User: What surface of the target does this minibinder cover? The target is a CheW-like domain-containing protein from Lentisphaerota.

Target sequence: MLLLTFRAGSQDYAINTRNVLEVIPIVEVRKLPGTPDYVRGVLNYRGRLVPVVDITWMIAGRASMEHLSSRIILVRYPEKDDSGNVLGLLVEHATSTVDRKTETFAASGVDTPGMPWMGKISVDGESSIQIVKIEDLLADELKTLLFAAPAGKSL

Starting binder sequence: NNVAEVEDDDEKITIFLEKDKNGNYILRIVERDKKTGEVWEYIEPLKKATPEEAKEQLKRKKEDQKMMLRIRKQQ

Model: It covers a patch of strands and loops, where nonpolar target residues such as Leu2, Val23, Pro25 and Leu68 lie among charged ones such as Glu22, Arg46, Glu66 and Arg71. The binder meets it with a helix, strands and loops. All structures and outcomes here are computed predictions, and none is an experimental measurement.

User: The first trial mutates the binder with E44N and M67F. Strand residue Glu44 touches target Pro25, and helix residue Met67 lies against target Leu4, Val23, Thr95, Ser96 and Thr97. What happens?

Model: The design is predicted to bind far worse, so the start remains the running best. No reliable placement of the binder emerges. A rigid ring may not fit where flexible methionine does, though either mutation could be responsible.

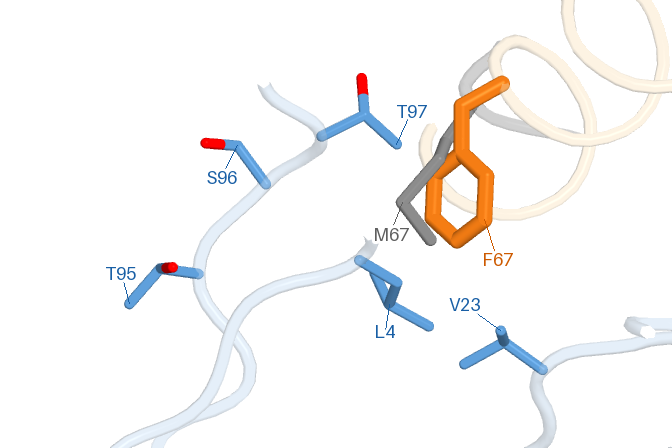
M67F with target Leu4, Val23 and Thr95 to Thr97; close-ups show old side chains in gray, new ones in orange and target residues in blue. Here and below, any dashes link polar atoms that lie close in one sampled model; the text goes by what most predictions agree on, which may be fewer bonds.

User: What about P45L and K61H? Pro45, in a strand, grazes target Val27, and Lys61, in the helix, only brushes target Glu22 to Ile24.

Model: This pair is predicted to bind better and becomes the running best. Leu45 has no lasting contact, but His61 rests against target Pro25 and Arg71 and hydrogen-bonds to the arginine. Binder Ile29 also reaches target Pro25. A largely neutral ring may suit this spot beside a positive charge, although its effect is not isolated.

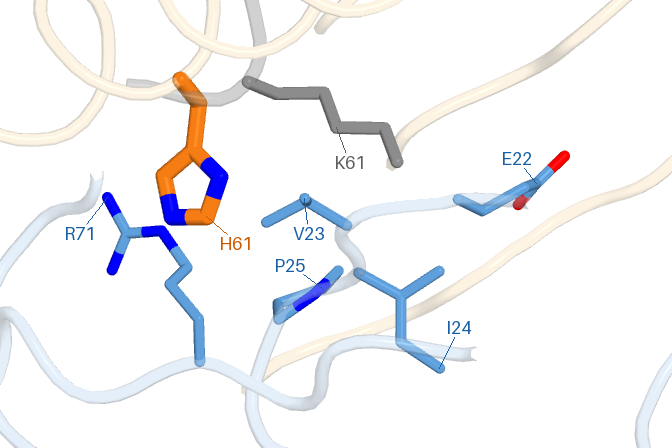
K61H with target Glu22 to Pro25 and Arg71.

User: Next come I29P, A49K and H61R. Ile29 touches target Pro25, Ala49 touches target Leu68, and His61 has those ring contacts.

Model: They are predicted to be damaging and are dropped. Pro29 and Lys49 have no stable partners, while Arg61 keeps target Pro25 but loses Arg71. Like charges may repel there, and proline may disturb the binder's strand.

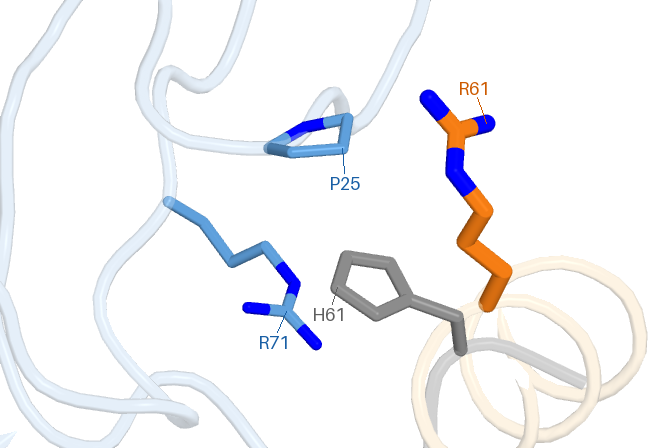
H61R with target Pro25 and Arg71.

User: And M68V with Q74H, both in the helix? Met68 covers target Val20, Glu22 and Val23, while Gln74 hardly reaches target Leu2.

Model: The prediction is tighter binding, making this the running best. Val68 retains target Glu22 and Val23, and His74 settles against target Leu2. Binder Asp64 and Gln65 gain contacts with target Val23, so the smaller valine perhaps lets the helix seat better.

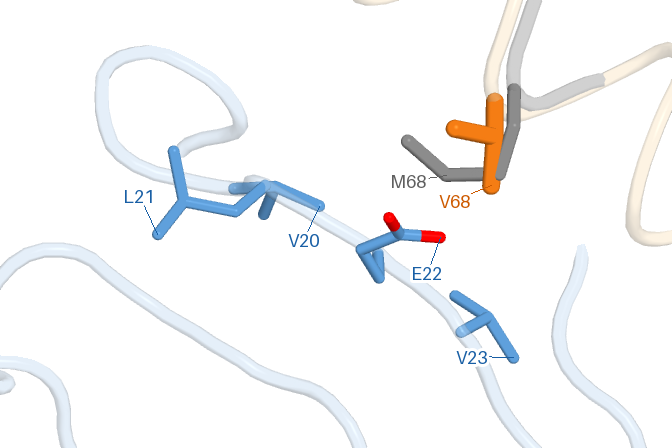
M68V with target Val20 to Val23.

User: How do K47L and R60I fare? Loop residue Lys47 forms a salt bridge with target Glu66, and helix residue Arg60 skims target Ser69 and Arg71.

Model: The design is predicted to bind much more weakly and is set aside. Leu47 finds no partner in this pose, and Ile60 only grazes target Arg71. The salt bridge seems to be given up for nothing in return.

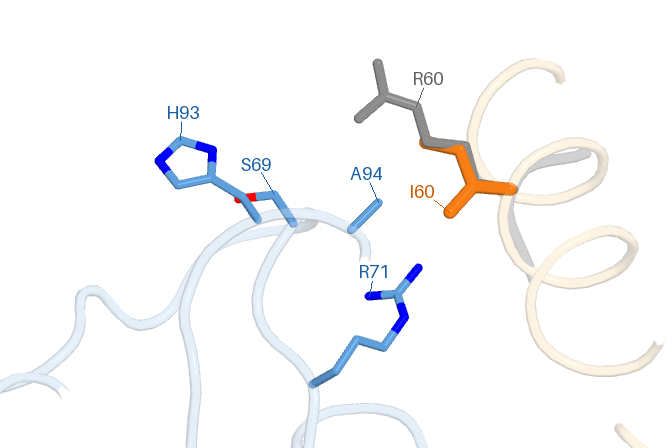
R60I with target Ser69, Arg71, His93 and Ala94.

User: Now Q57F and Q65F, in the helix. Gln57 touches target Leu68 and hydrogen-bonds to target Arg71, while Gln65 bonds to the backbone of target Val23.

Model: These are predicted to be highly damaging, so neither stays. Phe57 just brushes target Pro25, and Phe65 target Glu22. Phenylalanine side chains cannot replace those hydrogen bonds, and their bulk may displace the binder.

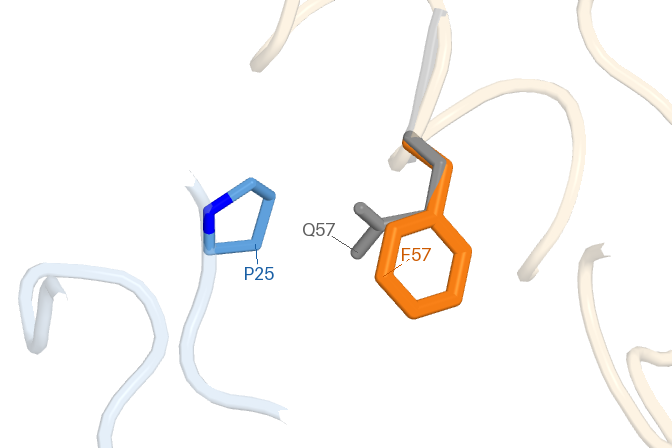
Q57F with target Pro25, the old binder overlaid on the new pose.

User: What of E11S with K47L? Strand residue Glu11 has no regular target contact, and Lys47 pairs with target Glu66.

Model: Binding is predicted to be worse, and the running best stands. Neither new residue holds onto the target. With leucine again unpartnered, the missing salt bridge is the likeliest cost.

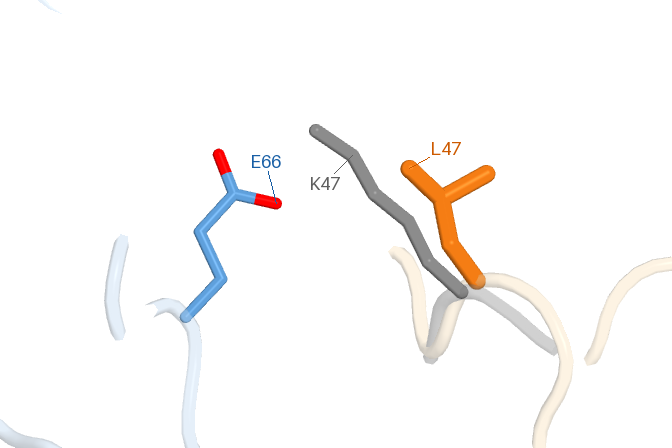
K47L with target Glu66.

User: Then R60K and M67R? Arg60 lightly touches target Ser69 and Arg71, and Met67 sits on target Leu4, Ser96 and Thr97.

Model: This variant is predicted to bind far worse and is discarded. The binder adopts a different pose, with Lys60 free and Arg67 salt-bridged to target Glu22. The methionine's uncharged site probably accommodates a charge poorly.

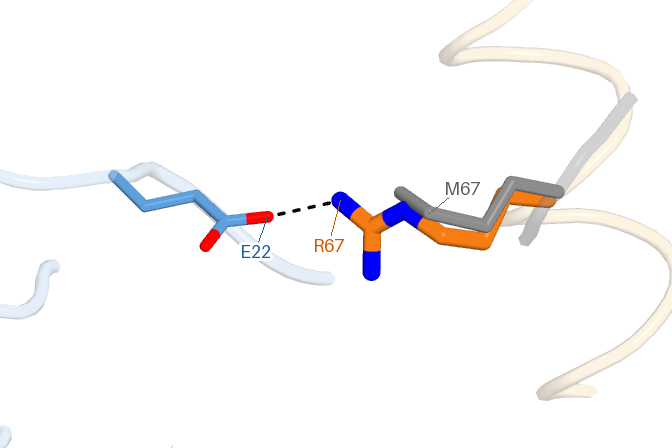
M67R with target Glu22, the old binder overlaid on the new pose.

User: The next trial has Y42E and Q75N. Strand residue Tyr42 lies over target Ile24, Pro25 and Tyr45. Terminal Gln75 touches target Arg18 and hydrogen-bonds to the backbone of target Thr17, Arg18 and Val20.

Model: Much weaker binding is predicted, so both are dropped. Glu42 scarcely reaches target Tyr45 and Arg46, and Asn75 bonds only to target Thr17. Glutamate likely covers nonpolar surface poorly, and asparagine may be too short to span the loop.

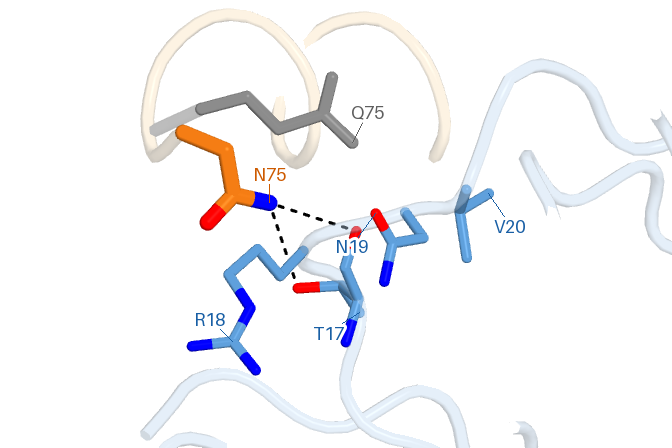
Q75N with target Thr17 to Val20.

User: What about Q57M and I71L? Gln57 contacts target Leu68 and Arg71, and the binder's Ile71, in the helix, nestles among target Thr17, Val20 and Thr97.

Model: The pair is predicted to be very damaging and is not kept. Met57 holds target Leu68 without the hydrogen bond to Arg71, and Leu71 retains only target Thr17. Both polar bonding and side-chain branching may matter here.

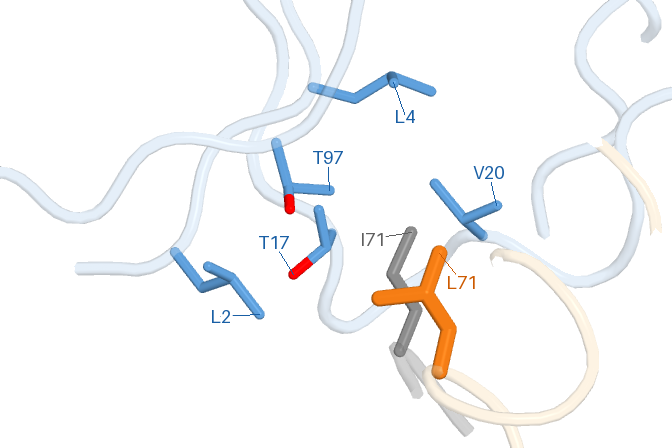
I71L with target Leu2, Leu4, Thr17, Val20 and Thr97.

User: And I29L with H61D? Both old residues touch target Pro25, and His61 also bonds to target Arg71.

Model: This design is predicted to bind worse, leaving the running best in place. Asp61 forms a salt bridge with target Arg71, but both positions lose Pro25. The charge pair apparently fails to repay the lost contacts.

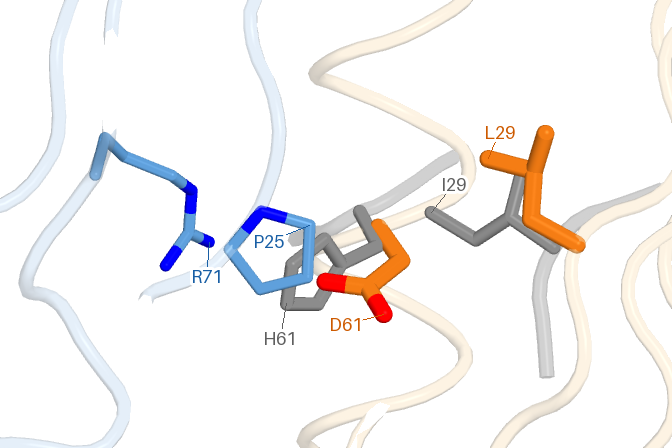
H61D and I29L with target Pro25 and Arg71.

User: How about Y42M, K47N and E53M? Tyr42 covers target Ile24, Pro25 and Tyr45, Lys47 pairs with target Glu66, and helix residue Glu53 touches target Leu68.

Model: They are predicted to weaken binding and are left behind. Met42 lies on target Ile24, Pro25 and Val27, Met53 keeps target Leu68, and Asn47 engages nothing. The lost salt bridge may contribute, as may a lost bond between binder His61 and target Arg71.

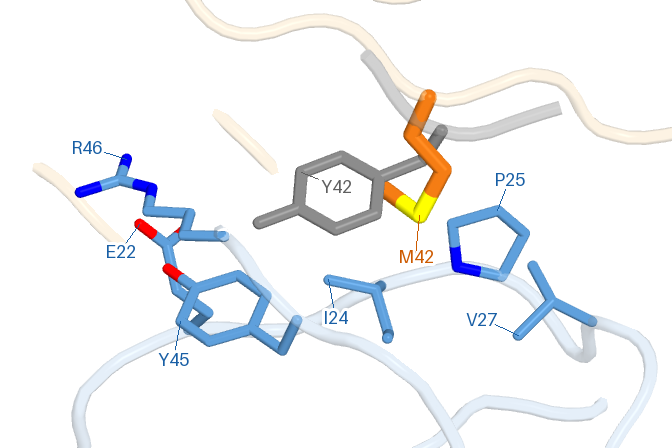
Y42M with target Glu22, Ile24, Pro25, Val27, Tyr45 and Arg46.

User: Next are Q57Y, R60A and H74W. Gln57 engages target Leu68 and Arg71, Arg60 brushes target Ser69 and Arg71, and His74 meets target Leu2.

Model: The trio is predicted to bind far more weakly and is rejected. Tyr57 touches target Pro25 and Leu68, Ala60 target Leu68, and Trp74 target Leu2 and Asp99. However, position 57 loses its hydrogen bond, and binder Ile29 and Tyr42 leave target Pro25, suggesting that the larger rings unsettle the fit.

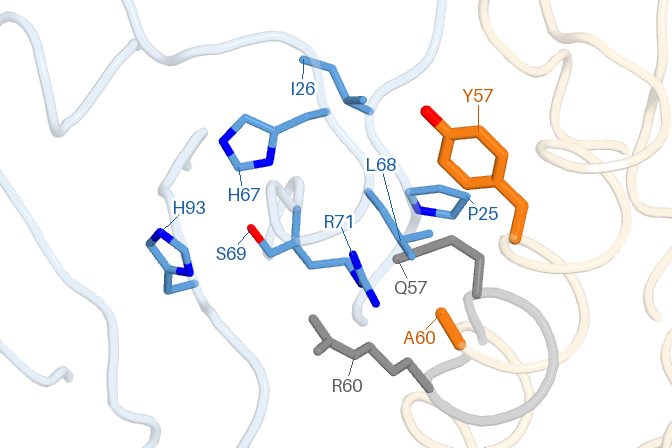
Q57Y and R60A with target Pro25, Leu68, Ser69 and Arg71.

User: What do I29K and E31R do? In their shared strand, Ile29 touches target Pro25, while Glu31 sits near target Glu22 and salt-bridges to target Arg46.

Model: They are predicted to be severely damaging, and neither is retained. Lys29 pairs with target Glu22, but Arg31 now faces the like charge of target Arg46. That repulsion and the lost Pro25 contact plausibly outweigh the new pair.

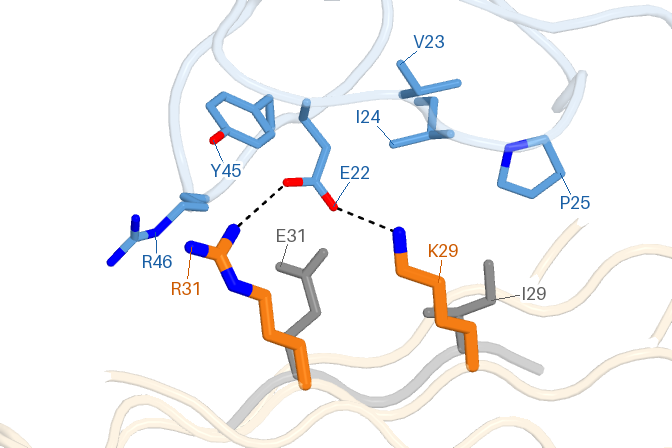
E31R and I29K with target Glu22, Pro25 and Arg46.

User: And I29V with E44R? Both old residues rest against target Pro25.

Model: Far worse binding is predicted, so the running best is unchanged. Val29 loses touch, Arg44 moves to target Ile24, and binder Tyr42 loses target Ile24, Pro25 and Tyr45. The strands seem to shift out of place.

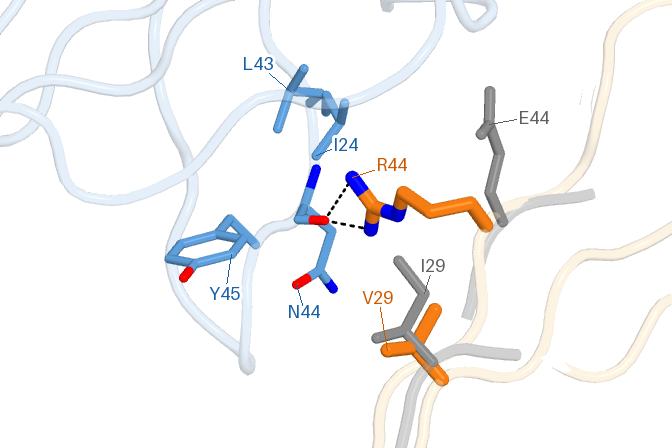
E44R and I29V with target Ile24 and Leu43 to Tyr45, the old binder overlaid on the new pose.

User: Now W40D, L45P and K47L. Strand residue Trp40 leans on target Arg46, Leu45 has no lasting contact, and Lys47 pairs with target Glu66.

Model: This combination is predicted to bind far better and becomes the running best. Asp40 salt-bridges to target Arg46, the restored Pro45 meets target Val27, and Leu47 now lies against target Ile26, Val27, Glu28 and Glu66. Binder Glu44 also gains a hydrogen bond to target Tyr45. Proline may shape the chain so that leucine reaches a surface it missed before, but no mutation can be credited alone.

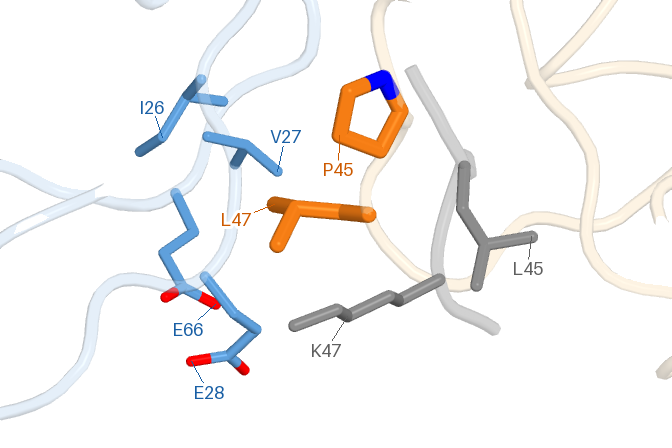
K47L and L45P with target Ile26 to Glu28 and Glu66, the old binder overlaid on the new pose.

User: What about D40E, E44P and L47S? Asp40 and Leu47 have the contacts just described, and Glu44 touches target Ile24 and bonds to target Tyr45.

Model: The design is predicted to bind much worse and is dropped. Glu40 touches target Arg46 without a salt bridge, Pro44 grazes target Ile26 and Val27, and Ser47 has no partner. Dismantling these neighboring contacts together likely explains the loss.

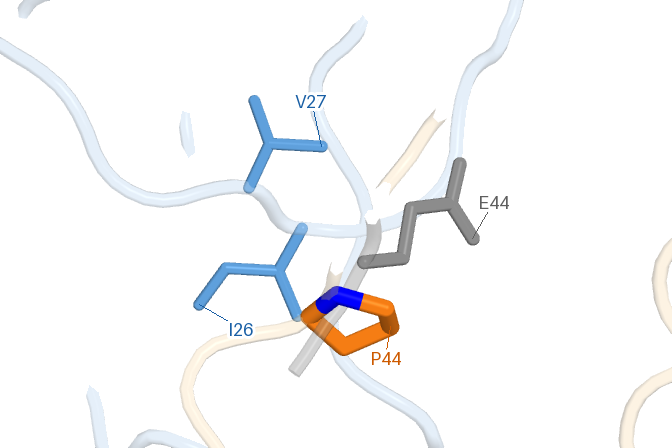
E44P with target Ile26 and Val27, the old binder overlaid on the new pose.

User: And D64E with R72H, in the helix? Asp64 touches target Val23 and salt-bridges to target Arg71, while Arg72 pairs with target Glu22.

Model: These are predicted to be strongly damaging and are not adopted. Glu64 keeps the same contacts, whereas His72 trades the salt bridge for backbone bonds to target Val20 and Leu21. Binder Asp40 and Glu44 also lose their polar links, so the cost may be spread across the interface.

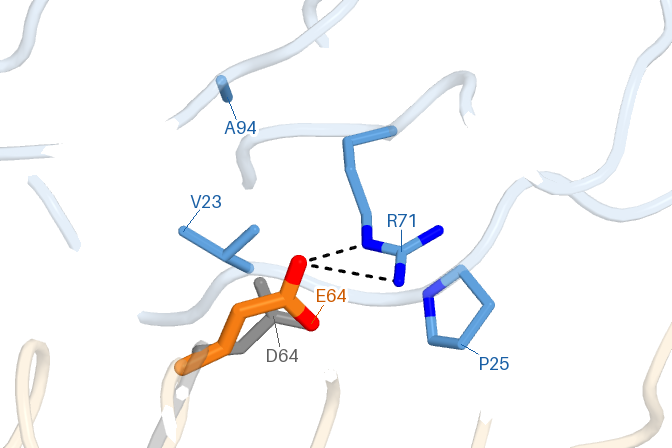
D64E with target Val23, Pro25, Arg71 and Ala94.

User: Which design is best overall?

Model: It is the one from trial 16, predicted to bind far better than the start, with a confidently modelled interface. It carries W40D, K47L, K61H, M68V and Q74H, with position 45 back to proline.

Final binder sequence: NNVAEVEDDDEKITIFLEKDKNGNYILRIVERDKKTGEVDEYIEPLLKATPEEAKEQLKRHKEDQKMVLRIRKHQ

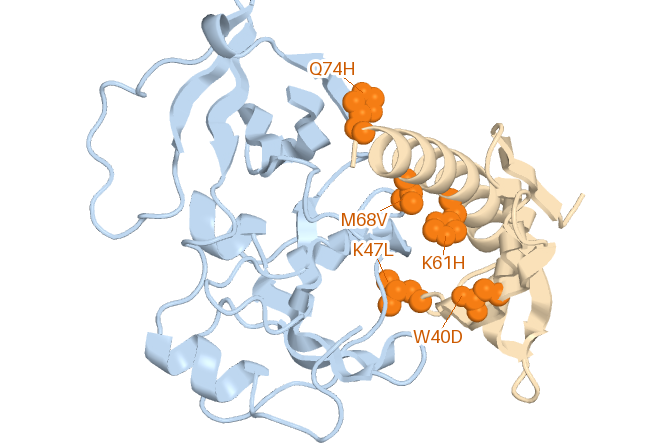
The final complex, with the target in pale blue, the binder in pale orange and side chains that differ from the start as orange spheres.

User: What does this target want from a binder?

Model: Mutations came in groups, so individual preferences are inferences. Along the binder's helix, the predictions favor flexible Met67 over target Leu4 and Thr95 to Thr97, compact Val68 at target Val23, and branched Ile71 at target Val20. They favor histidines at 61 and 74, against target Pro25 and Leu2, and glutamines at 57 and 75, bonding to target Arg71 and the Thr17 to Val20 backbone.

Charges should complement the target, with binder Asp40 facing Arg46, Asp64 facing Arg71, and Arg72 facing Glu22. In the binder's strand and loop, the predictions favor Tyr42, hydrogen-bonding Glu44, and nonpolar Leu47 in the company of Pro45 and Asp40.

They disfavor aromatic rings at binder positions 57, 65 and 67, arginine at 31, 44, 61 or 67, and giving up a salt bridge or hydrogen bond without gaining a close fit in exchange.